Target, the molybdopterin synthase catalytic subunit from bacteria (possibly one domain of it): MSITSLNQELRDESAGAYASFEGWVRNLNDSKVVISLEYEAHTAVATSEGEKILVEAIEKFELIAARSFHRIGHLQIGDCAVWVGVSAMHRGPAFEGCRYIIDELKHRLPIWKKEYYLNGNSSWINCQTGNT
Starting binder, a minibinder of 64 residues: MRRIYRIEITYRSDGRLWPLEAQTDRDRAIARAERESRDGNEVRVYLVEPEVDADGRRVLRQIF

The target belongs to the enzyme that puts sulfur into molybdopterin, a step in making the molybdenum cofactor. Every structure and every change in binding below is predicted by computation, not measured.

The site has three parts. The first is a target helix running roughly from Thr43 to Glu59, which offers a nonpolar patch (Leu54, Val55, Ile58) flanked by charged residues (Glu51, Lys52, Glu59). The second is a target strand, Ile64 to Phe69. The third is an acidic corner made by Glu9, Asp12 and Glu13, with Arg11 among them and Met1 and Leu6 nearby.

The binder meets this surface with its strands and its first helix. Its second strand lines up with the target strand, and backbone hydrogen bonds join binder Leu20 to target Ser68, Ala22 to Ala66, and Thr24 to Ile64. On either side of that pairing, binder side chains reach the target helix and the acidic corner. Each round tests a few substitutions together on the incumbent, the best design so far.

### Round 1: E21Q + T24I + R58S

The way I see it, E21Q + T24I + R58S is a loss for predicted binding, and a large one. The incumbent stays. In it, Glu21 on strand 2 forms a salt bridge with target Arg67, though it also sits near Glu9, a like charge. Thr24 hydrogen-bonds to the backbone of Ile64, and Arg58, in a loop, pairs with Glu59. Neither Gln nor Ser carries a charge, so neither salt bridge can form, and Ile has no side-chain hydrogen bond to give. The model finds no reliable placement for this variant, so its contacts cannot show which substitution matters most.

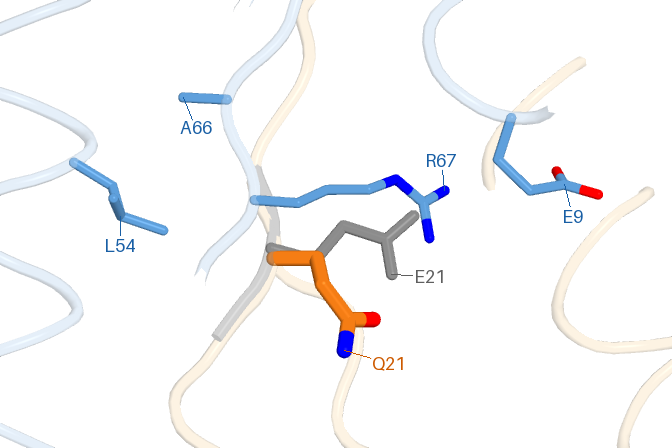
Close-up of E21Q near target Glu9, Leu54, Ala66 and Arg67, with the old side chain in gray, the new one in orange and target residues in blue. Dashes in these pictures mark polar contacts in a single prediction; the description keeps to bonds found in a majority of the models.

### Round 2: R2N + R32V + R58N

Of the two, the incumbent and the R2N + R32V + R58N variant, the better predicted binder is the incumbent, by a plain margin. It stays. Its Arg2 side chain hydrogen-bonds to the backbone of target Ile58 and Leu63 and lies against Glu62; Asn2 holds no lasting contact. Val32, on helix 1, still touches Glu9, and it removes a positive charge from beside target Arg67. Asn58 gives up the salt bridge with Glu59 for marginal contacts with Glu51, Lys52 and Val55. Asn is shorter than Arg and uncharged, which probably explains the lost contacts at positions 2 and 58.

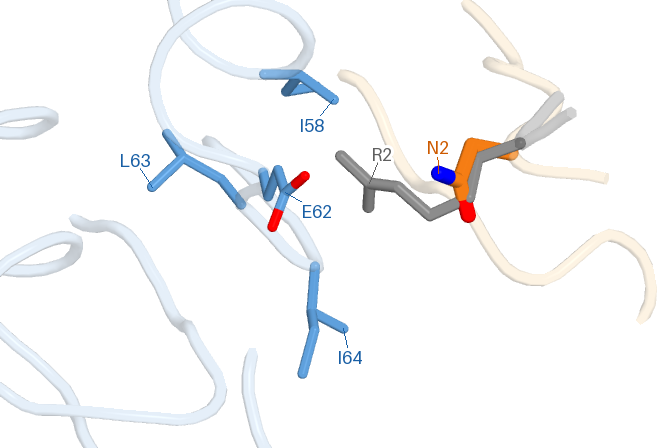
Close-up of R2N near target Ile58, Glu62, Leu63 and Ile64.

### Round 3: I4V + L17R + R35I

Status of I4V + L17R + R35I: predicted affinity diminished versus the incumbent, plainly so. The incumbent stays. Ile4, on strand 1, covers target Val55, Ile58 and Glu59; the smaller Val4 keeps the first two and loses Glu59. Arg17 still reaches Phe69 but no longer Met1. Arg35, on helix 1, has a salt bridge with Glu9, while Ile35 makes only slight contact there. The likeliest weak point is that Ile cannot answer the charge of Glu9, although the round does not separate the three substitutions.

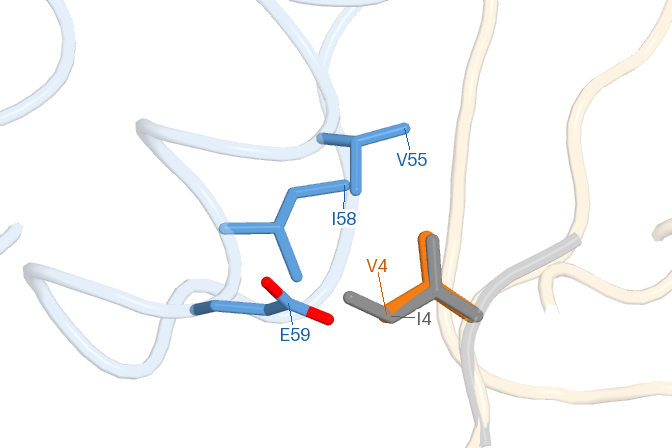
Close-up of I4V near target Val55, Ile58 and Glu59.

### Round 4: I7N + Q23K + R58N

The way I see it, I7N + Q23K + R58N is a non-event for predicted binding. The incumbent stays, so none of the three is carried forward. Ile7 has only a slight contact with Glu51, and Asn7 has none that lasts. At position 23 on strand 2, Gln rests on target Ala65. Lys23 keeps that contact and adds a salt bridge with Glu9 and a hydrogen bond to its backbone. Asn58, meanwhile, loses the salt bridge with Glu59. One ionic contact gained and another lost may roughly cancel.

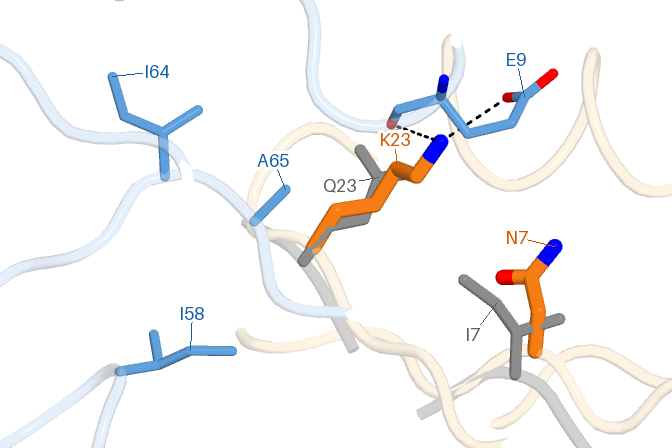
Close-up of Q23K and I7N, with target Glu9, Ile58, Ile64 and Ala65.

### Round 5: L17S + L20M + R58K

Of the two, the incumbent and the L17S + L20M + R58K variant, the better predicted binder is again the incumbent, by a plain margin. It stays. Leu17, in a loop, covers target Met1 and Phe69; Ser17 keeps Phe69, loses Met1 and meets Arg71. Met20 holds the backbone pairing with Ser68 and most of Leu20's neighbors, but not Thr47. Lys58 preserves the salt bridge with Glu59, so that contact is not what goes missing. Ser is smaller and more polar than Leu, which may leave the nonpolar surface near Met1 less well covered.

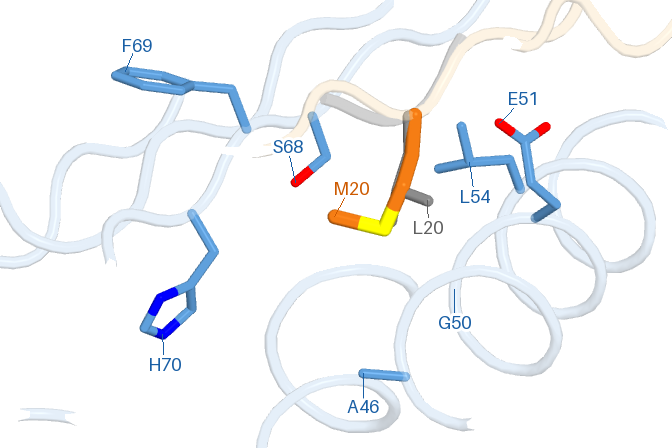
Close-up of L20M among target Ala46, Gly50, Glu51, Leu54, Ser68, Phe69 and His70.

### Round 6: I7V + L20I + A22Q

Status of I7V + L20I + A22Q: predicted affinity diminished versus the incumbent, by a plain step. The incumbent stays. Val7 loses the slight touch on Glu51. Ile20 keeps Gly50, Glu51 and Leu54 but not Thr47. Ala22 is a small residue against target Leu54, and Gln22 looks richer on paper: it hydrogen-bonds to both the side chain and the backbone of Glu51 and also reaches Val55. Even so, the variant falls behind. Placing a polar side chain against Leu54 and Val55 may cost more than the new hydrogen bonds return.

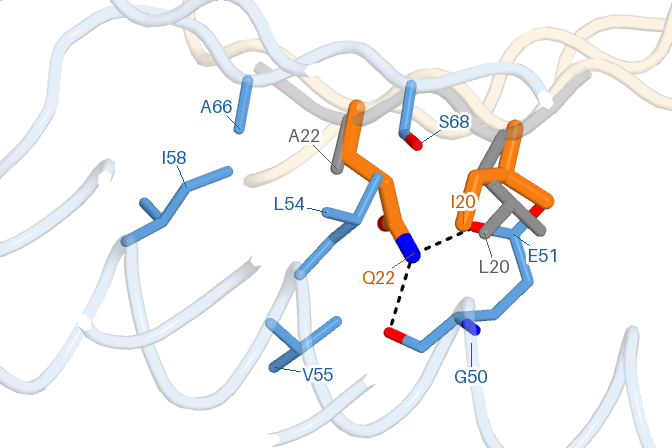
Close-up of L20I and A22Q, with target Gly50, Glu51, Leu54, Val55, Ile58, Ala66 and Ser68.

### Round 7: E8R + A22V + R32H

The way I see it, E8R + A22V + R32H is a gain for predicted binding, and a plain one. All three substitutions are carried forward in the new incumbent. Glu8, on strand 1, sits close to target Glu51, negative beside negative; Arg8 turns that into a salt bridge. Val22 keeps the backbone pairing with Ala66 and extends Ala22's contact with Leu54 to Val55 and Ile58. His32 still touches Glu9 and no longer sets a like charge near Arg67. Gln23 also shifts, from Ala65 to a hydrogen bond with the backbone of Glu9. The reversed charge at position 8 is a likely contributor, but the three substitutions are not tested apart.

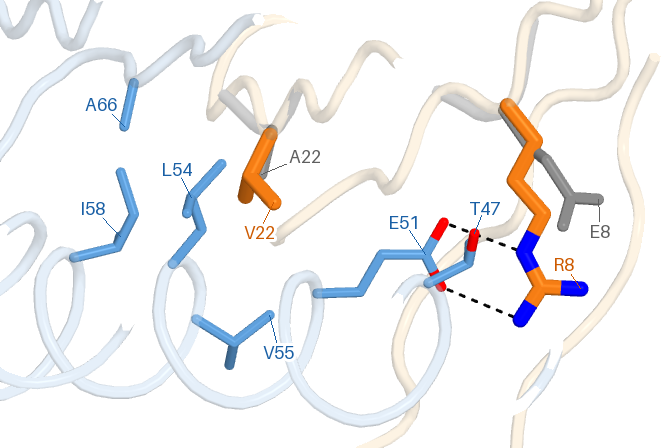
Close-up of A22V and E8R, with target Thr47, Glu51, Leu54, Val55, Ile58 and Ala66.

### Round 8: P19I + V22I + Q23S

Of the two, the incumbent and the P19I + V22I + Q23S variant, the better predicted binder is the incumbent, by a wide margin. It stays. Pro19, in the loop before strand 2, rests on target Phe69, whereas Ile19 makes only faint contacts around it. Ile22 has exactly the neighbors Val22 had, so the contacts show no fault there. Ser23 loses the hydrogen bond to the backbone of Glu9, probably because its side chain is too short. Trp18 also lets go of Thr47.

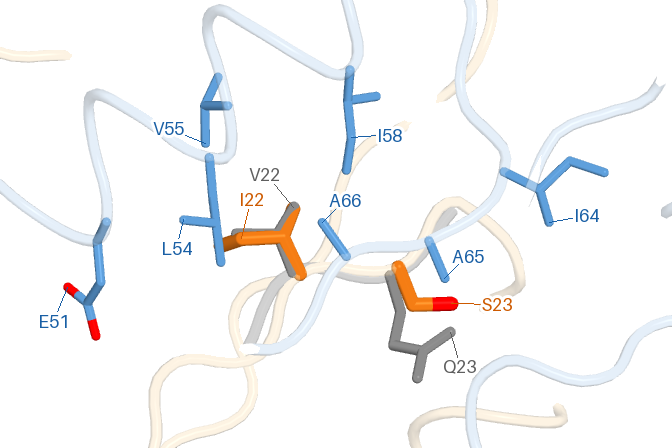
Close-up of V22I and Q23S, with target Glu51, Leu54, Val55, Ile58, Ile64, Ala65 and Ala66.

### Round 9: R2I + R28E + R35V

Status of R2I + R28E + R35V: predicted affinity diminished versus the incumbent, by a large step. The incumbent stays. Arg28, on helix 1, forms a salt bridge with Asp12 and hydrogen-bonds to the backbone of Arg11; Glu28 instead sets a negative charge beside Asp12. Val35 loses the salt bridge with Glu9, and Ile2 loses the hydrogen bonds to the backbone of Ile58 and Leu63. Three positive charges vanish from a binder facing an acidic surface, which is the probable common cause.

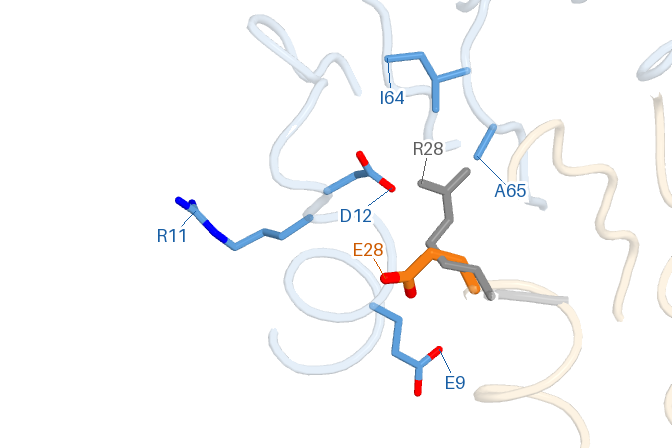
Close-up of R28E near target Glu9, Arg11, Asp12, Ile64 and Ala65.

### Round 10: R2E + R8I + Q23E

The way I see it, R2E + R8I + Q23E is a loss for predicted binding, and a large one. The incumbent stays. Neither Glu2 nor Ile8 keeps a steady contact with the target, so the anchor at Ile58 and Leu63 and the salt bridge with Glu51 both go. Glu23 does find a salt bridge with target Arg67, but gives up the hydrogen bond to Glu9's backbone. That one new ionic contact apparently does not repay the positive charge lost at positions 2 and 8.

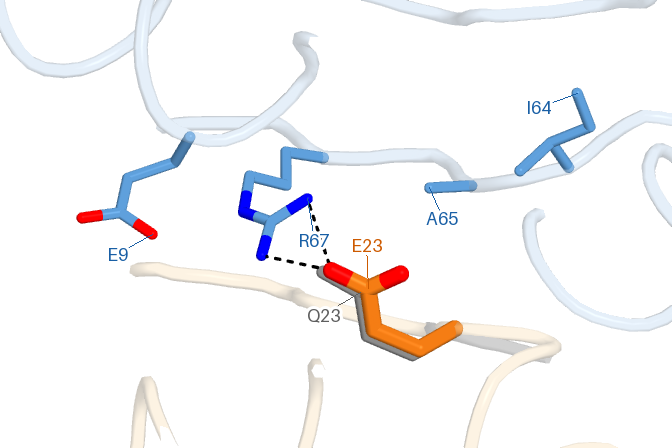
Close-up of Q23E near target Glu9, Ile64, Ala65 and Arg67.

### Round 11: Y11F + E21I + Q23L

Of the two, the incumbent and the Y11F + E21I + Q23L variant, the better predicted binder is neither. The incumbent stays. Tyr11, in a loop, leans on target Met1 and Phe69; Phe11 has no steady contact. Ile21 still covers Arg67 but gives up the salt bridge, along with Glu21's awkward closeness to Glu9. Leu23 exchanges the hydrogen bond to Glu9's backbone for contact with Ala65. Arg2 moves too, from Ile58, Glu62 and Leu63 to Ser14 and Ile64. So many contacts change for so little effect that they do not explain the result.

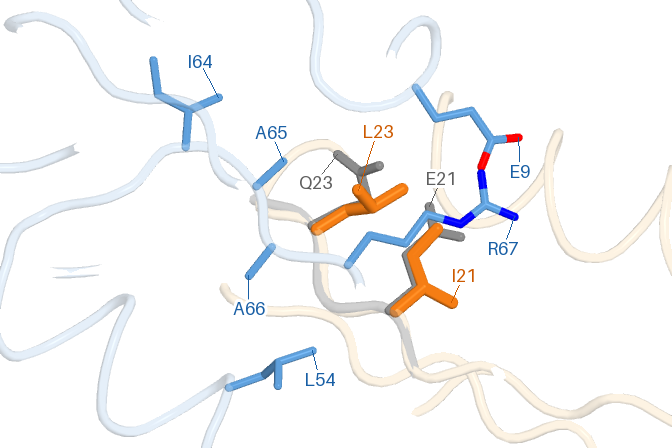
Close-up of E21I and Q23L, with target Glu9, Leu54, Ile64, Ala65, Ala66 and Arg67.

### Round 12: L20I + E21D + R28Q

Status of L20I + E21D + R28Q: predicted affinity diminished versus the incumbent, plainly. The incumbent stays. Ile20 keeps the backbone pairing with Ser68 but loses its side-chain contact with Thr47. Asp21 still forms the salt bridge with Arg67. Gln28 keeps the hydrogen bond to Arg11's backbone and replaces the salt bridge to Asp12 with an ordinary hydrogen bond. Gln has no charge to set against Asp12, which may account for part of the loss.

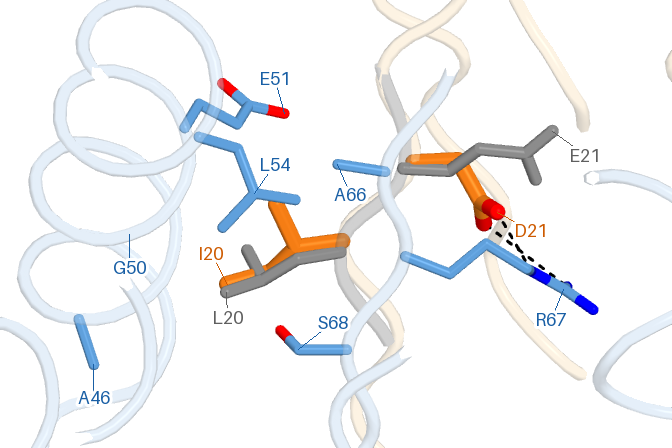
Close-up of L20I and E21D, with target Ala46, Gly50, Glu51, Leu54, Ala66, Arg67 and Ser68.

### Round 13: R8Q + Q23F + R28L

The way I see it, R8Q + Q23F + R28L is a loss for predicted binding, and a large one. The incumbent stays. Gln8 makes no steady contact where Arg8 had its salt bridge with Glu51. Leu28 still lies against Asp12 but has neither the salt bridge nor the hydrogen bond to Arg11's backbone. Phe23 gains broad contact with Glu9, Ala65 and Arg67. Added aromatic surface seems not to make up for two lost charges, though the effect of Phe23 alone is unknown.

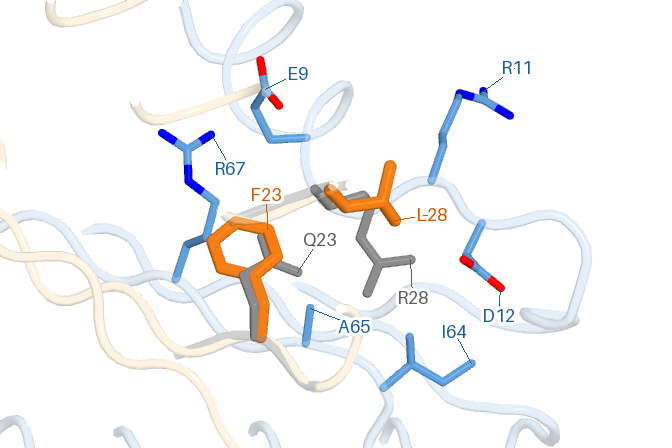
Close-up of Q23F and R28L, with target Glu9, Arg11, Asp12, Ile64, Ala65 and Arg67.

### Round 14: L20Y + V22I + R28M

Of the two, the incumbent and the L20Y + V22I + R28M variant, the better predicted binder is the incumbent, by a wide margin. It stays. Tyr20 keeps all of Leu20's neighbors and adds Ala46, including a hydrogen bond to its backbone. Ile22 again matches Val22 contact for contact. Met28, however, only grazes Glu9, Arg11 and Asp12. Met is uncharged and cannot replace Arg28's salt bridge, which is the clearest deficit among the contacts.

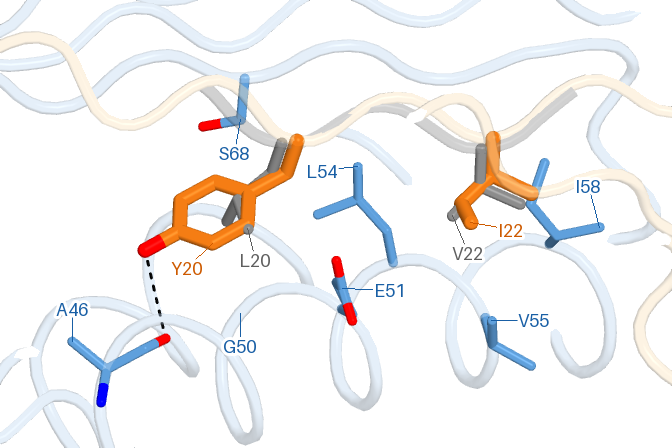
Close-up of L20Y and V22I, with target Ala46, Gly50, Glu51, Leu54, Val55, Ile58 and Ser68.

### Round 15: G15I + E21W + Q23H

Status of G15I + E21W + Q23H: predicted affinity diminished versus the incumbent, by a large step. The incumbent stays. Gly15, in a loop, has a slight contact with target Ile72 that Ile15 loses. Trp21 spreads over Glu9, Leu10 and Arg67 but has no salt bridge to offer. His23 only skims Glu9, Ile64 and Ala65, without the hydrogen bond Gln23 makes. Tyr11 and Pro19 both come away from Phe69. Trp is far bulkier than Glu and may disturb its surroundings, but the contacts do not prove it.

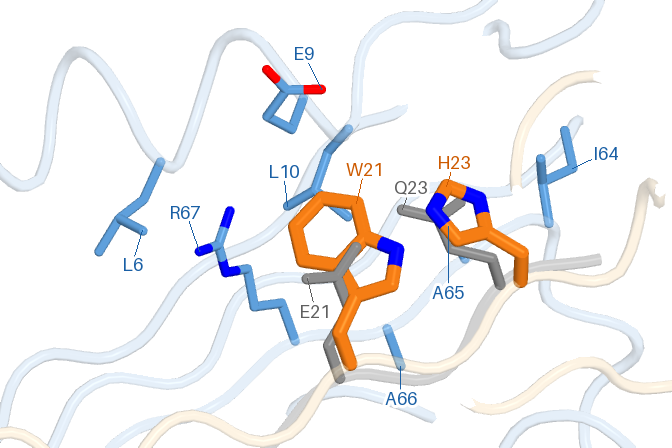
Close-up of E21W and Q23H, with target Leu6, Glu9, Leu10, Ile64, Ala65, Ala66 and Arg67.

### Round 16: I7M + L17S + Q23E

The way I see it, I7M + L17S + Q23E is a loss for predicted binding, and a large one. The incumbent stays. Met7 has the same faint contact with Glu51 as Ile7. Ser17 loses Phe69 and is left with weak touches on His70 and Arg71. Glu23 makes only slight contacts, and this time no salt bridge with Arg67 appears. A negative side chain at position 23 lies near Glu9, also negative, which is a plausible part of the problem.

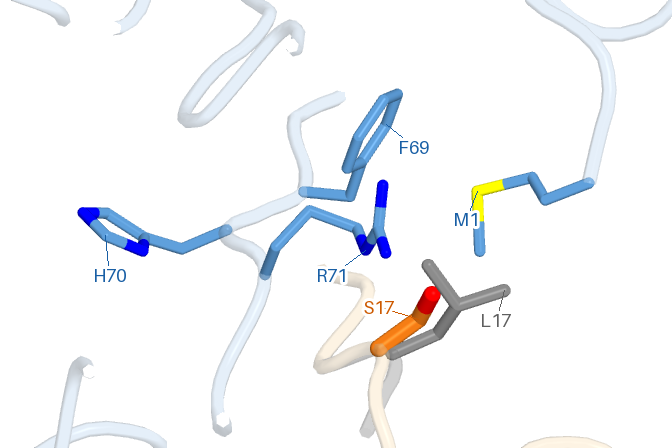
Close-up of L17S near target Met1, Phe69, His70 and Arg71.

### Round 17: Q23K + R28K + R57N

Of the two, the incumbent and the Q23K + R28K + R57N variant, the better predicted binder is the variant, by a plain margin. All three substitutions are carried forward. Lys23 keeps the hydrogen bond to Glu9's backbone and adds a salt bridge with its side chain. Lys28 loses the hydrogen bond to Arg11's backbone, but its charge now serves both Asp12 and Glu13. In a loop near the other end of the site, Arg57 sits close to target Lys52, positive near positive; Asn57 makes a hydrogen bond there instead. Better-matched charge is the likely theme, with no single substitution isolated.

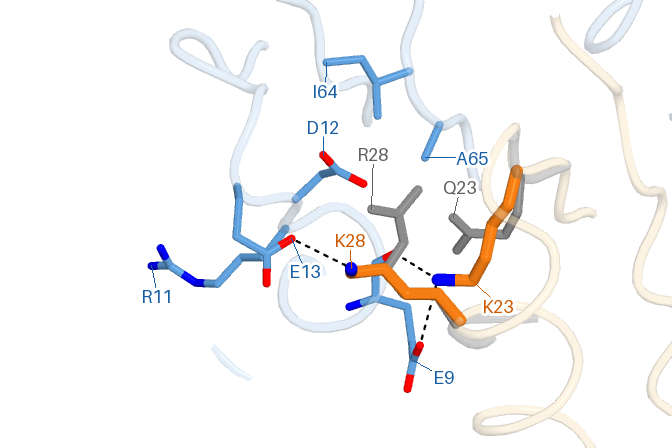
Close-up of R28K and Q23K, with target Glu9, Arg11, Asp12, Glu13, Ile64 and Ala65.

### Round 18: W18G + D25N + E49L

Status of W18G + D25N + E49L: predicted affinity improved over the incumbent, by a plain step. All three substitutions are carried forward. Trp18 is a busy loop residue, touching Ala46, Thr47, His70, Ile72, Leu109 and Ile111, and Gly18 keeps no steady contact at all. Around it, Leu17 moves from Phe69 to Thr47, and Pro19 gains Met1 and Leu6. Asp25 sits near Asp12, a like charge, whereas Asn25 hydrogen-bonds to it. Position 49 touches nothing before or after. Relief of the repulsion at Asp12 may help, but the contacts do not explain why losing Trp18 is tolerated.

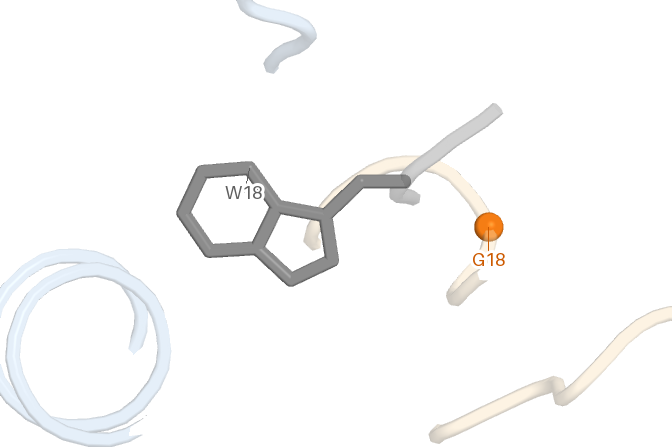
Close-up of W18G, with the old binder laid onto the new pose and no target residue close enough to be drawn.

### Round 19: R6K + L17R + L20F

The way I see it, R6K + L17R + L20F is a non-event for predicted binding. The incumbent stays, and none of the three is carried forward. Lys6, on strand 1, keeps everything Arg6 has: the salt bridge with Glu51 and the contact with Val55. Arg17 only brushes Thr47. Phe20 retains Leu20's contacts and the backbone pairing with Ser68, and adds Leu54. Elsewhere, Pro19 loses Leu6 and Arg67, and Val48 leaves Val55. Lys and Arg share a charge, which probably explains why position 6 looks unchanged.

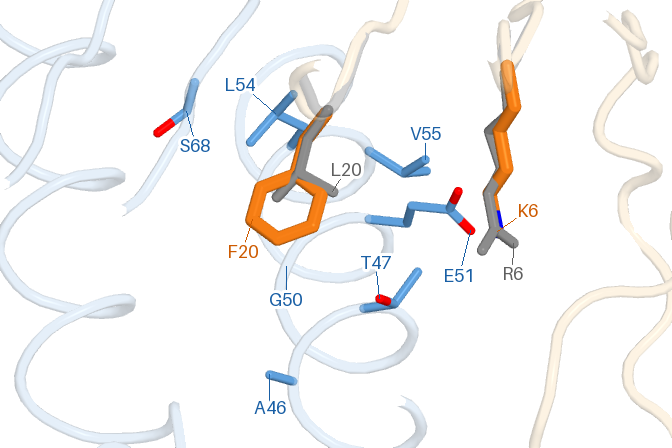
Close-up of L20F and R6K, with target Ala46, Thr47, Gly50, Glu51, Leu54, Val55 and Ser68.

### The final design

The best design is the incumbent from round 18. It carries E8R, W18G, A22V, Q23K, D25N, R28K, R32H, E49L and R57N. It is predicted to bind far better than the starting binder, and its interface is modelled with confidence.

Final binder: MRRIYRIRITYRSDGRLGPLEVKTNRDKAIAHAERESRDGNEVRVYLVLPEVDADGNRVLRQIF

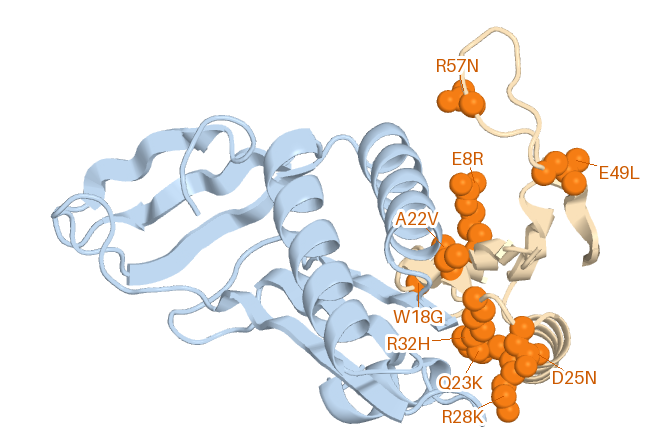
The whole final complex, with the target in pale blue, the binder in pale orange and the side chains that differ from the start as orange spheres.

### What this target wants from a binder

The predictions favor positive side chains facing the target's acidic residues. Arg6 and Arg8 answer Glu51, Lys23 and Arg35 answer Glu9, and Lys28 answers Glu13 beside Asp12. At position 28, every uncharged or negative replacement falls in a losing round. So do both replacements of Arg8 and both of Arg35. Position 23 is less strict: Leu breaks even in one combination, while Ser, Glu, Phe and His all appear in large losses.

Arg2 is worth keeping for its hydrogen bonds to the backbone of Ile58 and Leu63, since Asn, Ile and Glu there all come with losses. Asn suits positions 25 and 57, where it replaces a like charge near Asp12 and Lys52 with a hydrogen bond.

Over Leu54, Val55 and Ile58, the predictions favor a modest nonpolar side chain at position 22. Val arrives with a gain, while Gln and the slightly larger Ile arrive with losses. Leu suits position 20; Phe holds level once, and Met, Ile and Tyr do not. Ile4 also looks better kept than trimmed to Val.

Some positions stay open. Glu21 pairs with Arg67, yet Ile there breaks even in one combination. Arg58 pairs with Glu59, but its replacements give mixed results. The benefit of W18G is unexplained. Because substitutions are always tested in groups, each of these lessons is a lead to test singly.

What the predictions advise against is negative charge near Glu9, Asp12 or Glu51, positive charge crowding Lys52, and giving up a salt bridge for extra surface contact alone.